Engineer: The target is the Holliday junction ATP-dependent DNA helicase RuvB from Eubacteriales, possibly just one domain of it.

Target sequence: MEIDRLGLDSIDRLILRSMIKNYNGGPVGLETIAAAIGEEAVTIEDVYEPYLMQVGFLSRTPRGRTVTPAGYAHLGIKMPGQQQFDM

Starting minibinder: SYEEFVRRSRELFLRLLSRLPALAEYSDVLKEIFEKALEKAEEEITPEVDREIKRELKRKGFKEGSVPYYLAYFLIKNSIKRVGRELKEERERQ

Here is the predicted structure of the unmutated complex.
Amino acid sequence: MEIDRLGLDSIDRLILRSMIKNYNGGPVGLETIAAAIGEEAVTIEDVYEPYLMQVGFLSRTPRGRTVTPAGYAHLGIKMPGQQQFDM
Amino acid sequence: SYEEFVRRSRELFLRLLSRLPALAEYSDVLKEIFEKALEKAEEEITPEVDREIKRELKRKGFKEGSVPYYLAYFLIKNSIKRVGRELKEERERQ
């Protein structure tokens, strides 16, 4: 059975990309993420967030949700502060 | 009441499922597993009910550890768990 890859990247990637683009990878609250991507908070909190935490791309902190280094790597995006200045 | 728990759990399950296009083609199977789990839940997810959800997903062809497996597992588990918690909280505030 080959149902582990089809179509599942779009919503997951949307969440992670929005957090990186708009909130520097977090910390950011659930309701803010929901508003940014146009999804119900309960769908994120009950299904997508537990999944993203299970696979190690998202973490909860006392101040909100953050994208992990693994989440950045999964998307191929440099974490803040990894750029080098031309010298 | 038990009837309210069942009704609200079904409503939440169907609402969440409608937001998960990756699971749309499995809706009949997922409804079957959900109903079996709901029947055994007493407003909470016991370890026995949790194990049954996982067992039934595997029996129906979901590969353990896959993305569809986790999405289906959290959909079923948390639609029941949230409603059970909400109803207990509502009774304690009366």

How does the binder sit?

Analyst: All structures and binding effects here are computed; none is measured. From helix 4, the binder's Val67, Tyr70, Leu71 and Phe74 surround the target's Tyr51. Further along, Asn78 hydrogen-bonds to the backbone of the target's Asp46, and Arg82 forms salt bridges with its Glu45 and Asp46.

On helix 1, the binder's Arg15 and Arg19 pair with the target's Glu40 and Glu39, while Leu16 and the nearby loop residue Leu20 cover the target's Val42, Thr43, Val47 and Tyr48. Other binder residues touch the target's N-terminus.

Engineer: What happens with L16I and F74Y together?

Analyst: The modelled interface improves. Ile16 keeps leucine's contacts with the target's Val42 and Thr43. Tyr74 still lies against the target's Pro50 and Tyr51, and its hydroxyl adds a hydrogen bond to Gln54. That bond may help, though the trial cannot separate the changes. Both are carried forward in the parent, the best design so far.

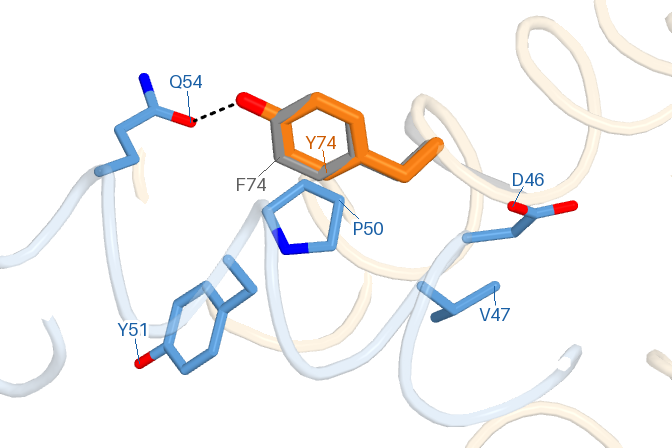
F74Y near the target's Pro50, Tyr51 and Gln54, with the old side chain gray, the new one orange and target residues blue. Each close-up shows one of several predicted models, with close polar atoms joined by dashes; the discussion ignores those that don't recur across predictions.

Engineer: And R82Y, on helix 4?

Analyst: A large predicted loss, with no reliable placement of the binder. Tyrosine lacks the positive charge that pairs arginine with the target's Glu45 and Asp46, which suggests those salt bridges help anchor the complex. Arg82 stays.

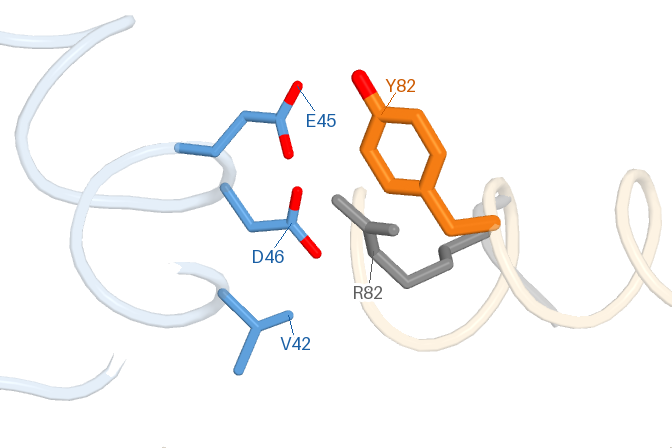
R82Y laid onto the parent's pose, beside the target's Val42, Glu45 and Asp46.

Engineer: How do I16F and Y70F fare as a pair?

Analyst: They are predicted to weaken binding, so neither is kept. Phe16 extends beyond the target's Val42 and Thr43 to Asp46 and Val47. Phe70 retains the target's Tyr51 and Gln54 and adds Val55. The wider contacts do not explain the loss, and either change could be responsible.

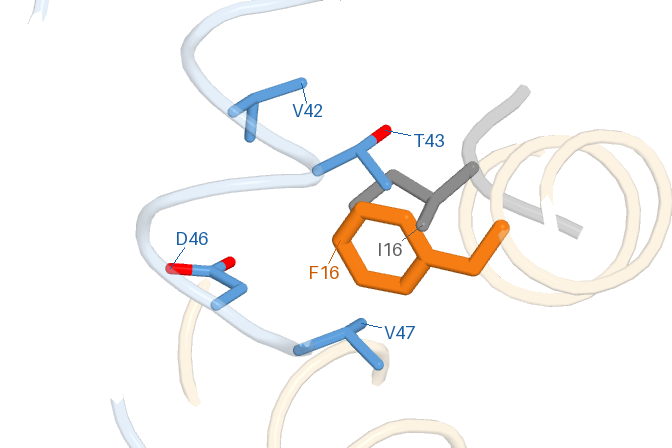
I16F among the target's Val42, Thr43, Asp46 and Val47.

Engineer: What does A72S do?

Analyst: Predicted binding is essentially unchanged. Although position 72 is on helix 4, neither alanine nor serine makes lasting contact with the target, so the added hydroxyl has no evident partner there. The parent keeps alanine.

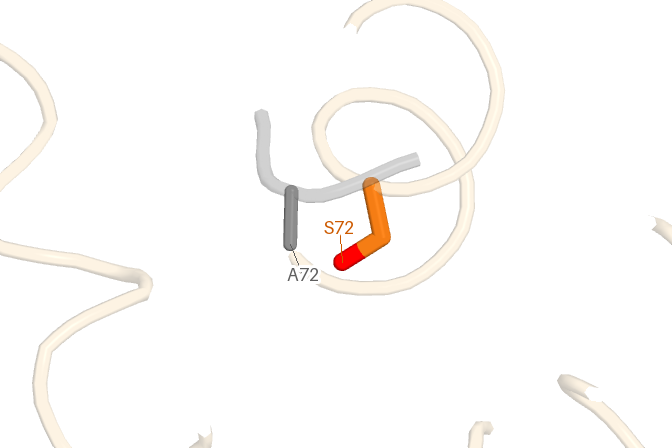
A72S, with no target residue close enough to be drawn.

Engineer: Suppose the changes are L20N and R82N.

Analyst: The design is far less likely to bind, by the model, which cannot settle on a pose. Polar asparagine replaces both the leucine covering the target's Val47 and Tyr48 and the arginine pairing with its Glu45 and Asp46. Losing either hydrophobic cover or charge could be costly. Both changes are dropped.

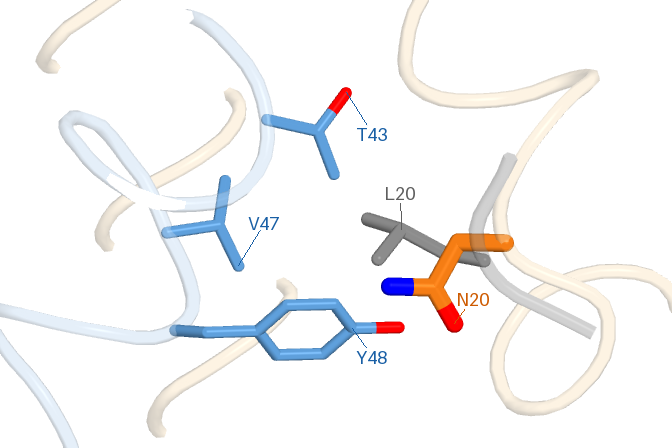
L20N laid onto the parent's pose, near the target's Thr43, Val47 and Tyr48.

Engineer: What about L20I?

Analyst: The modelled interface is about as good as the parent's. Isoleucine touches the target's Val47 and Tyr48 just as leucine does, so this loop position seems to accept either hydrophobic shape. Leu20 remains.

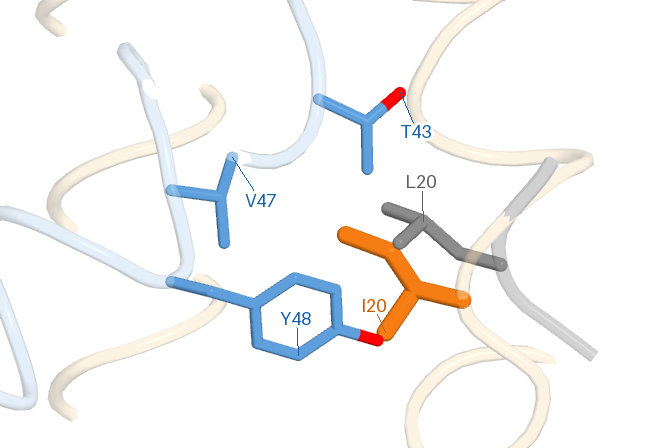
L20I beside the target's Thr43, Val47 and Tyr48.

Engineer: Back on helix 4, how does Y70L do?

Analyst: It is predicted to stabilize the complex and joins the parent. Leucine meets the same target residues as tyrosine, Tyr51 and Gln54, while the binder's Pro68 loses touch with the target's Asp4. Those contacts offer no clear explanation, though a smaller aliphatic side chain may fit more comfortably.

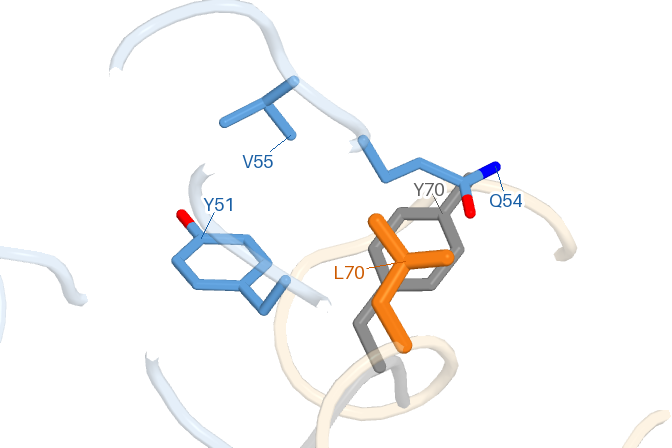
Y70L near the target's Tyr51, Gln54 and Val55.

Engineer: And V67K, on the same helix?

Analyst: A predicted gain, and the parent takes it up. Valine touches the target's Leu8 and Tyr51. Lysine gives up Leu8, stays against Tyr51 and forms a salt bridge with the target's Asp12. It probably suits the spot because its hydrocarbon stem can lie along the ring while its charged tip reaches the acid.

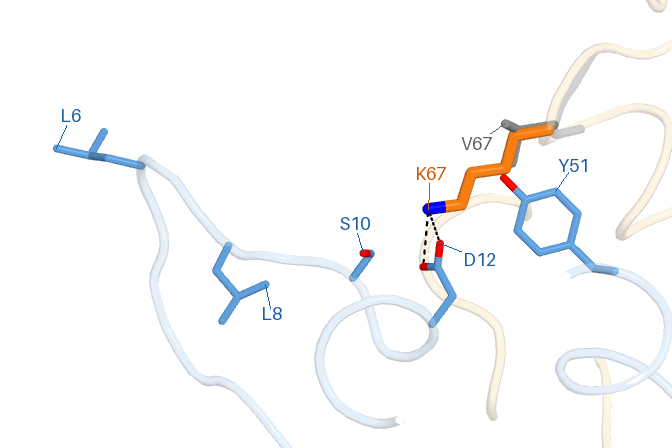
V67K among the target's Leu6, Leu8, Ser10, Asp12 and Tyr51.

Engineer: What comes of L71N?

Analyst: The modelled interface deteriorates. Leucine spans the target's Val47, Tyr48 and Tyr51, whereas asparagine touches only Val47. The binder's Tyr74 also loses contact with the target's Tyr51. A polar amide seems a poor filler for this hydrophobic centre, and Leu71 stays.

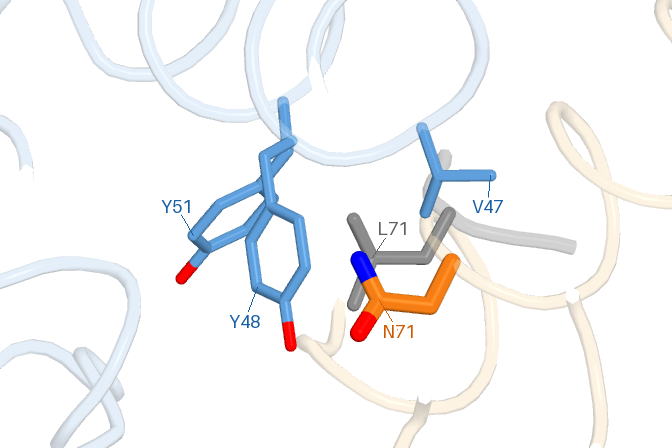
L71N facing the target's Val47, Tyr48 and Tyr51.

Engineer: How about K67E with R82N?

Analyst: The pair is predicted to weaken binding severely, leaving no dependable pose. Glutamate would put a negative charge near the target's Asp12, and asparagine cannot form salt bridges with its Glu45 and Asp46. Both are plausible causes, but their shares are unknown. The parent stands.

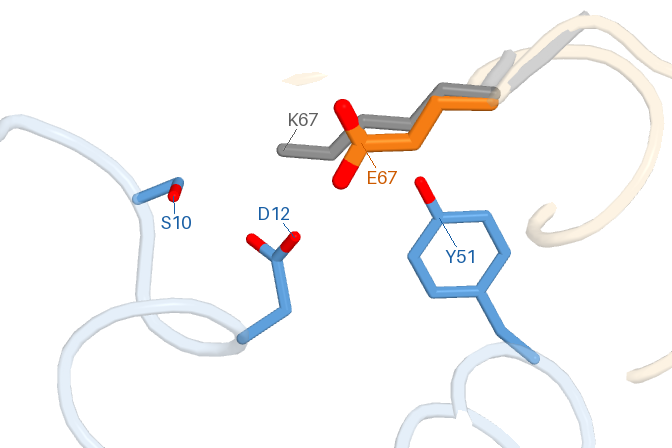
K67E laid onto the parent's pose, near the target's Ser10, Asp12 and Tyr51.

Engineer: On helix 1, what is the effect of R15E?

Analyst: There is no appreciable predicted difference. The salt bridge to the target's Glu40 disappears, and Glu15 finds no stable partner, though the binder's Arg19 now touches Glu40. Tolerance of a reversed charge suggests that this bridge contributes little. The change is not adopted.

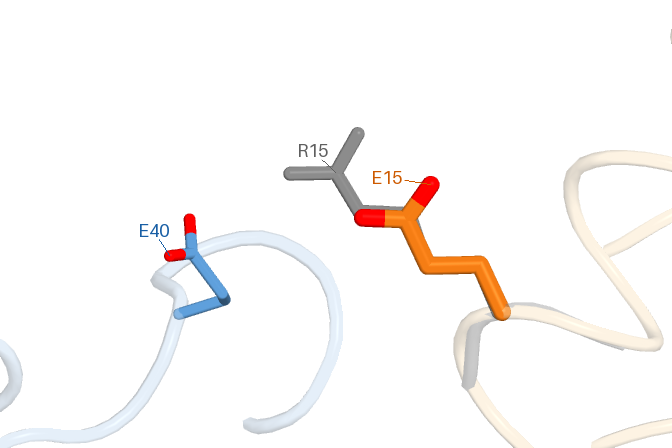
R15E beside the target's Glu40.

Engineer: And R15A?

Analyst: Predicted binding again holds level. Alanine makes no lasting contact with the target's Glu40, supporting the idea that the bridge is dispensable. An exposed ion pair often gains little over contact with water. With nothing gained, Arg15 stays.

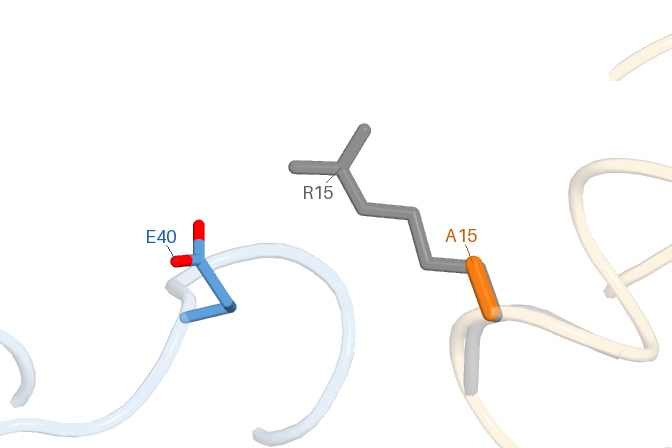
R15A near the target's Glu40.

Engineer: What do P21A and L70R do together?

Analyst: They are predicted to destabilize the complex greatly, and neither is kept. In the binder's loop, Pro21 only grazes the target's Tyr48, while Ala21 touches its Leu8. Arg70 keeps the target's Tyr51 and Gln54 and adds Val55. Removing proline may loosen the loop, or a charge may suit that uncharged patch poorly; the trial cannot distinguish these.

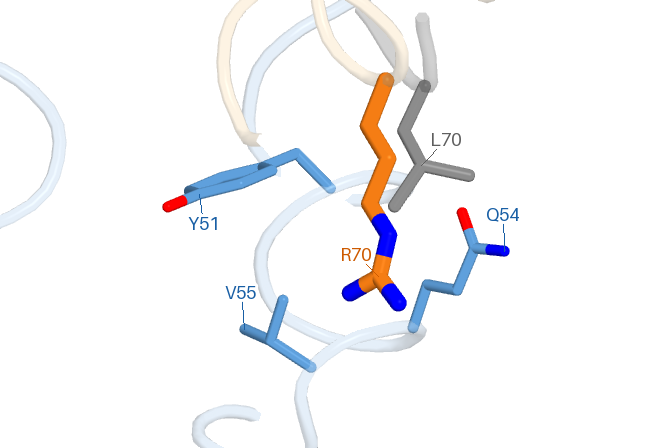
L70R beside the target's Tyr51, Gln54 and Val55.

Engineer: Take R19Y with Y74L.

Analyst: The modelled interface deteriorates sharply. Tyr19 trades the salt bridge with the target's Glu39 for a hydrogen bond to its Glu40. Leu74 still touches the target's Pro50 and Tyr51 but cannot hydrogen-bond to Gln54, which the binder's Leu70 also stops touching. Weaker engagement of Gln54 may matter, though neither change is isolated. Both are dropped.

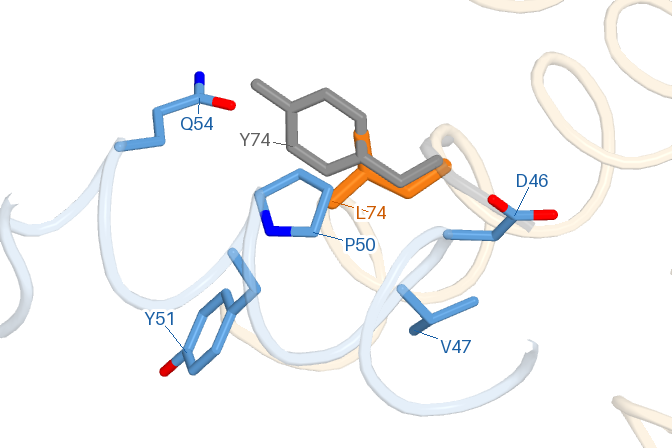
Y74L near the target's Pro50, Tyr51 and Gln54.

Engineer: What about Y74M with R82Q?

Analyst: That brings a large predicted loss, and the parent is retained. Met74 keeps only the target's Pro50, giving up Tyr51 and the hydrogen bond to Gln54. Gln82 merely brushes the target's Asp46, with no salt bridges. Aromatic contact and charge pairing go together here, so either could contribute.

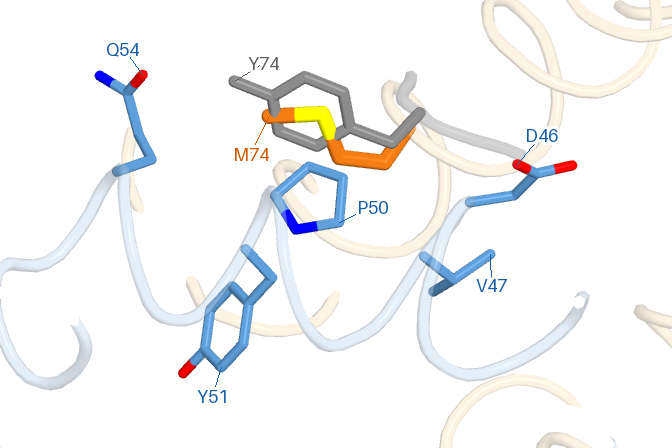
Y74M near the target's Pro50, Tyr51 and Gln54.

Engineer: How does R19H compare with the parent?

Analyst: It is about equally likely to bind, by the model. Histidine replaces the salt bridge to the target's Glu39 with a hydrogen bond and also touches its Glu40. A polar partner appears sufficient here. Arg19 stays, but its salt bridge looks replaceable, which points tentatively toward Y74L in the earlier pair.

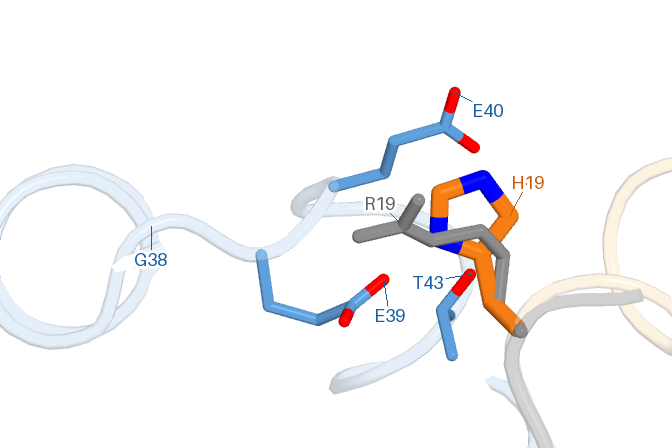
R19H near the target's Gly38, Glu39, Glu40 and Thr43.

Engineer: And R82Q by itself?

Analyst: It is predicted to weaken binding, so it is not kept. Glutamine only skims the target's Val42, Glu45 and Asp46, and new contacts near the target's N-terminus do not compensate. Like tyrosine, it lacks arginine's charge, which probably matters here. The loss is smaller than with Y74M included, suggesting that methionine carries a cost of its own.

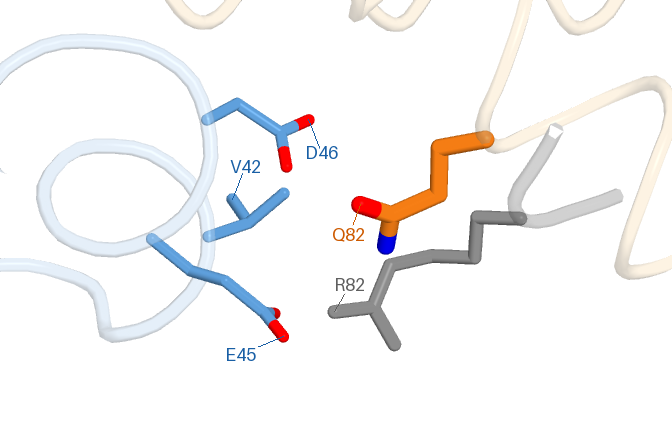
R82Q beside the target's Val42, Glu45 and Asp46.

Engineer: What does L70M give?

Analyst: No clear predicted gain or loss. Methionine keeps the target's Tyr51 and Gln54 and reaches Val55. Another aliphatic side chain seems acceptable, but the extra reach brings no evident benefit, so Leu70 remains.

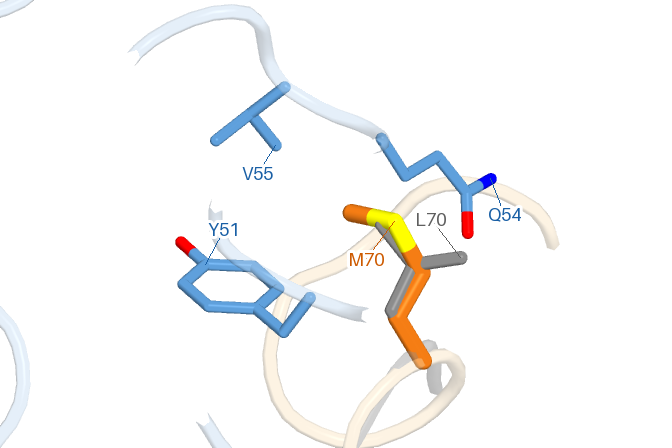
L70M against the target's Tyr51, Gln54 and Val55.

Engineer: Which design comes out best overall?

Analyst: The one carrying L16I, V67K, Y70L and F74Y. By the model, it is far more likely to bind than the starting design, and its interface is predicted with confidence.

Final sequence: SYEEFVRRSRELFLRILSRLPALAEYSDVLKEIFEKALEKAEEEITPEVDREIKRELKRKGFKEGSKPYLLAYYLIKNSIKRVGRELKEERERQ

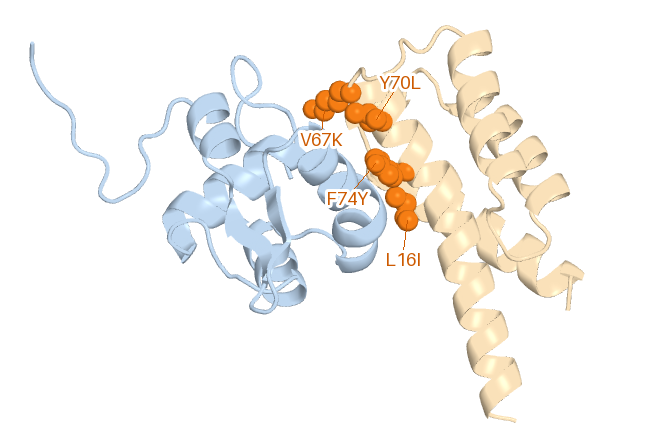
The whole final complex, with the target pale blue, the binder pale orange and side chains that differ from the start as orange spheres.

Engineer: So what does this target want from a binder?

Analyst: The predictions favor a hydrophobic centre with positive charges on either side. The binder's Leu71 covers the target's Val47, Tyr48 and Tyr51, supported by leucine or isoleucine at 20, with Ile16 against the target's Val42 and Thr43. Leucine or methionine suits binder position 70. Tyrosine looks well matched to 74, where it meets the target's Pro50 and Tyr51 and hydrogen-bonds to Gln54, although that position is only varied alongside others.

On the flanks, the predictions favor the binder's Lys67 for the target's Asp12, and Arg82 for its Glu45 and Asp46. The binder's Asn78 also bonds to that Asp46 but is untested. Binder positions 15 and 72 look permissive, and 19 accepts histidine.

They argue most directly against replacing Arg82 with an uncharged residue or putting a polar amide at 71. Evidence against Phe16, Asn20, Ala21, Glu67, Arg70, and leucine or methionine at 74 comes only from paired changes, so those binder residues call for caution.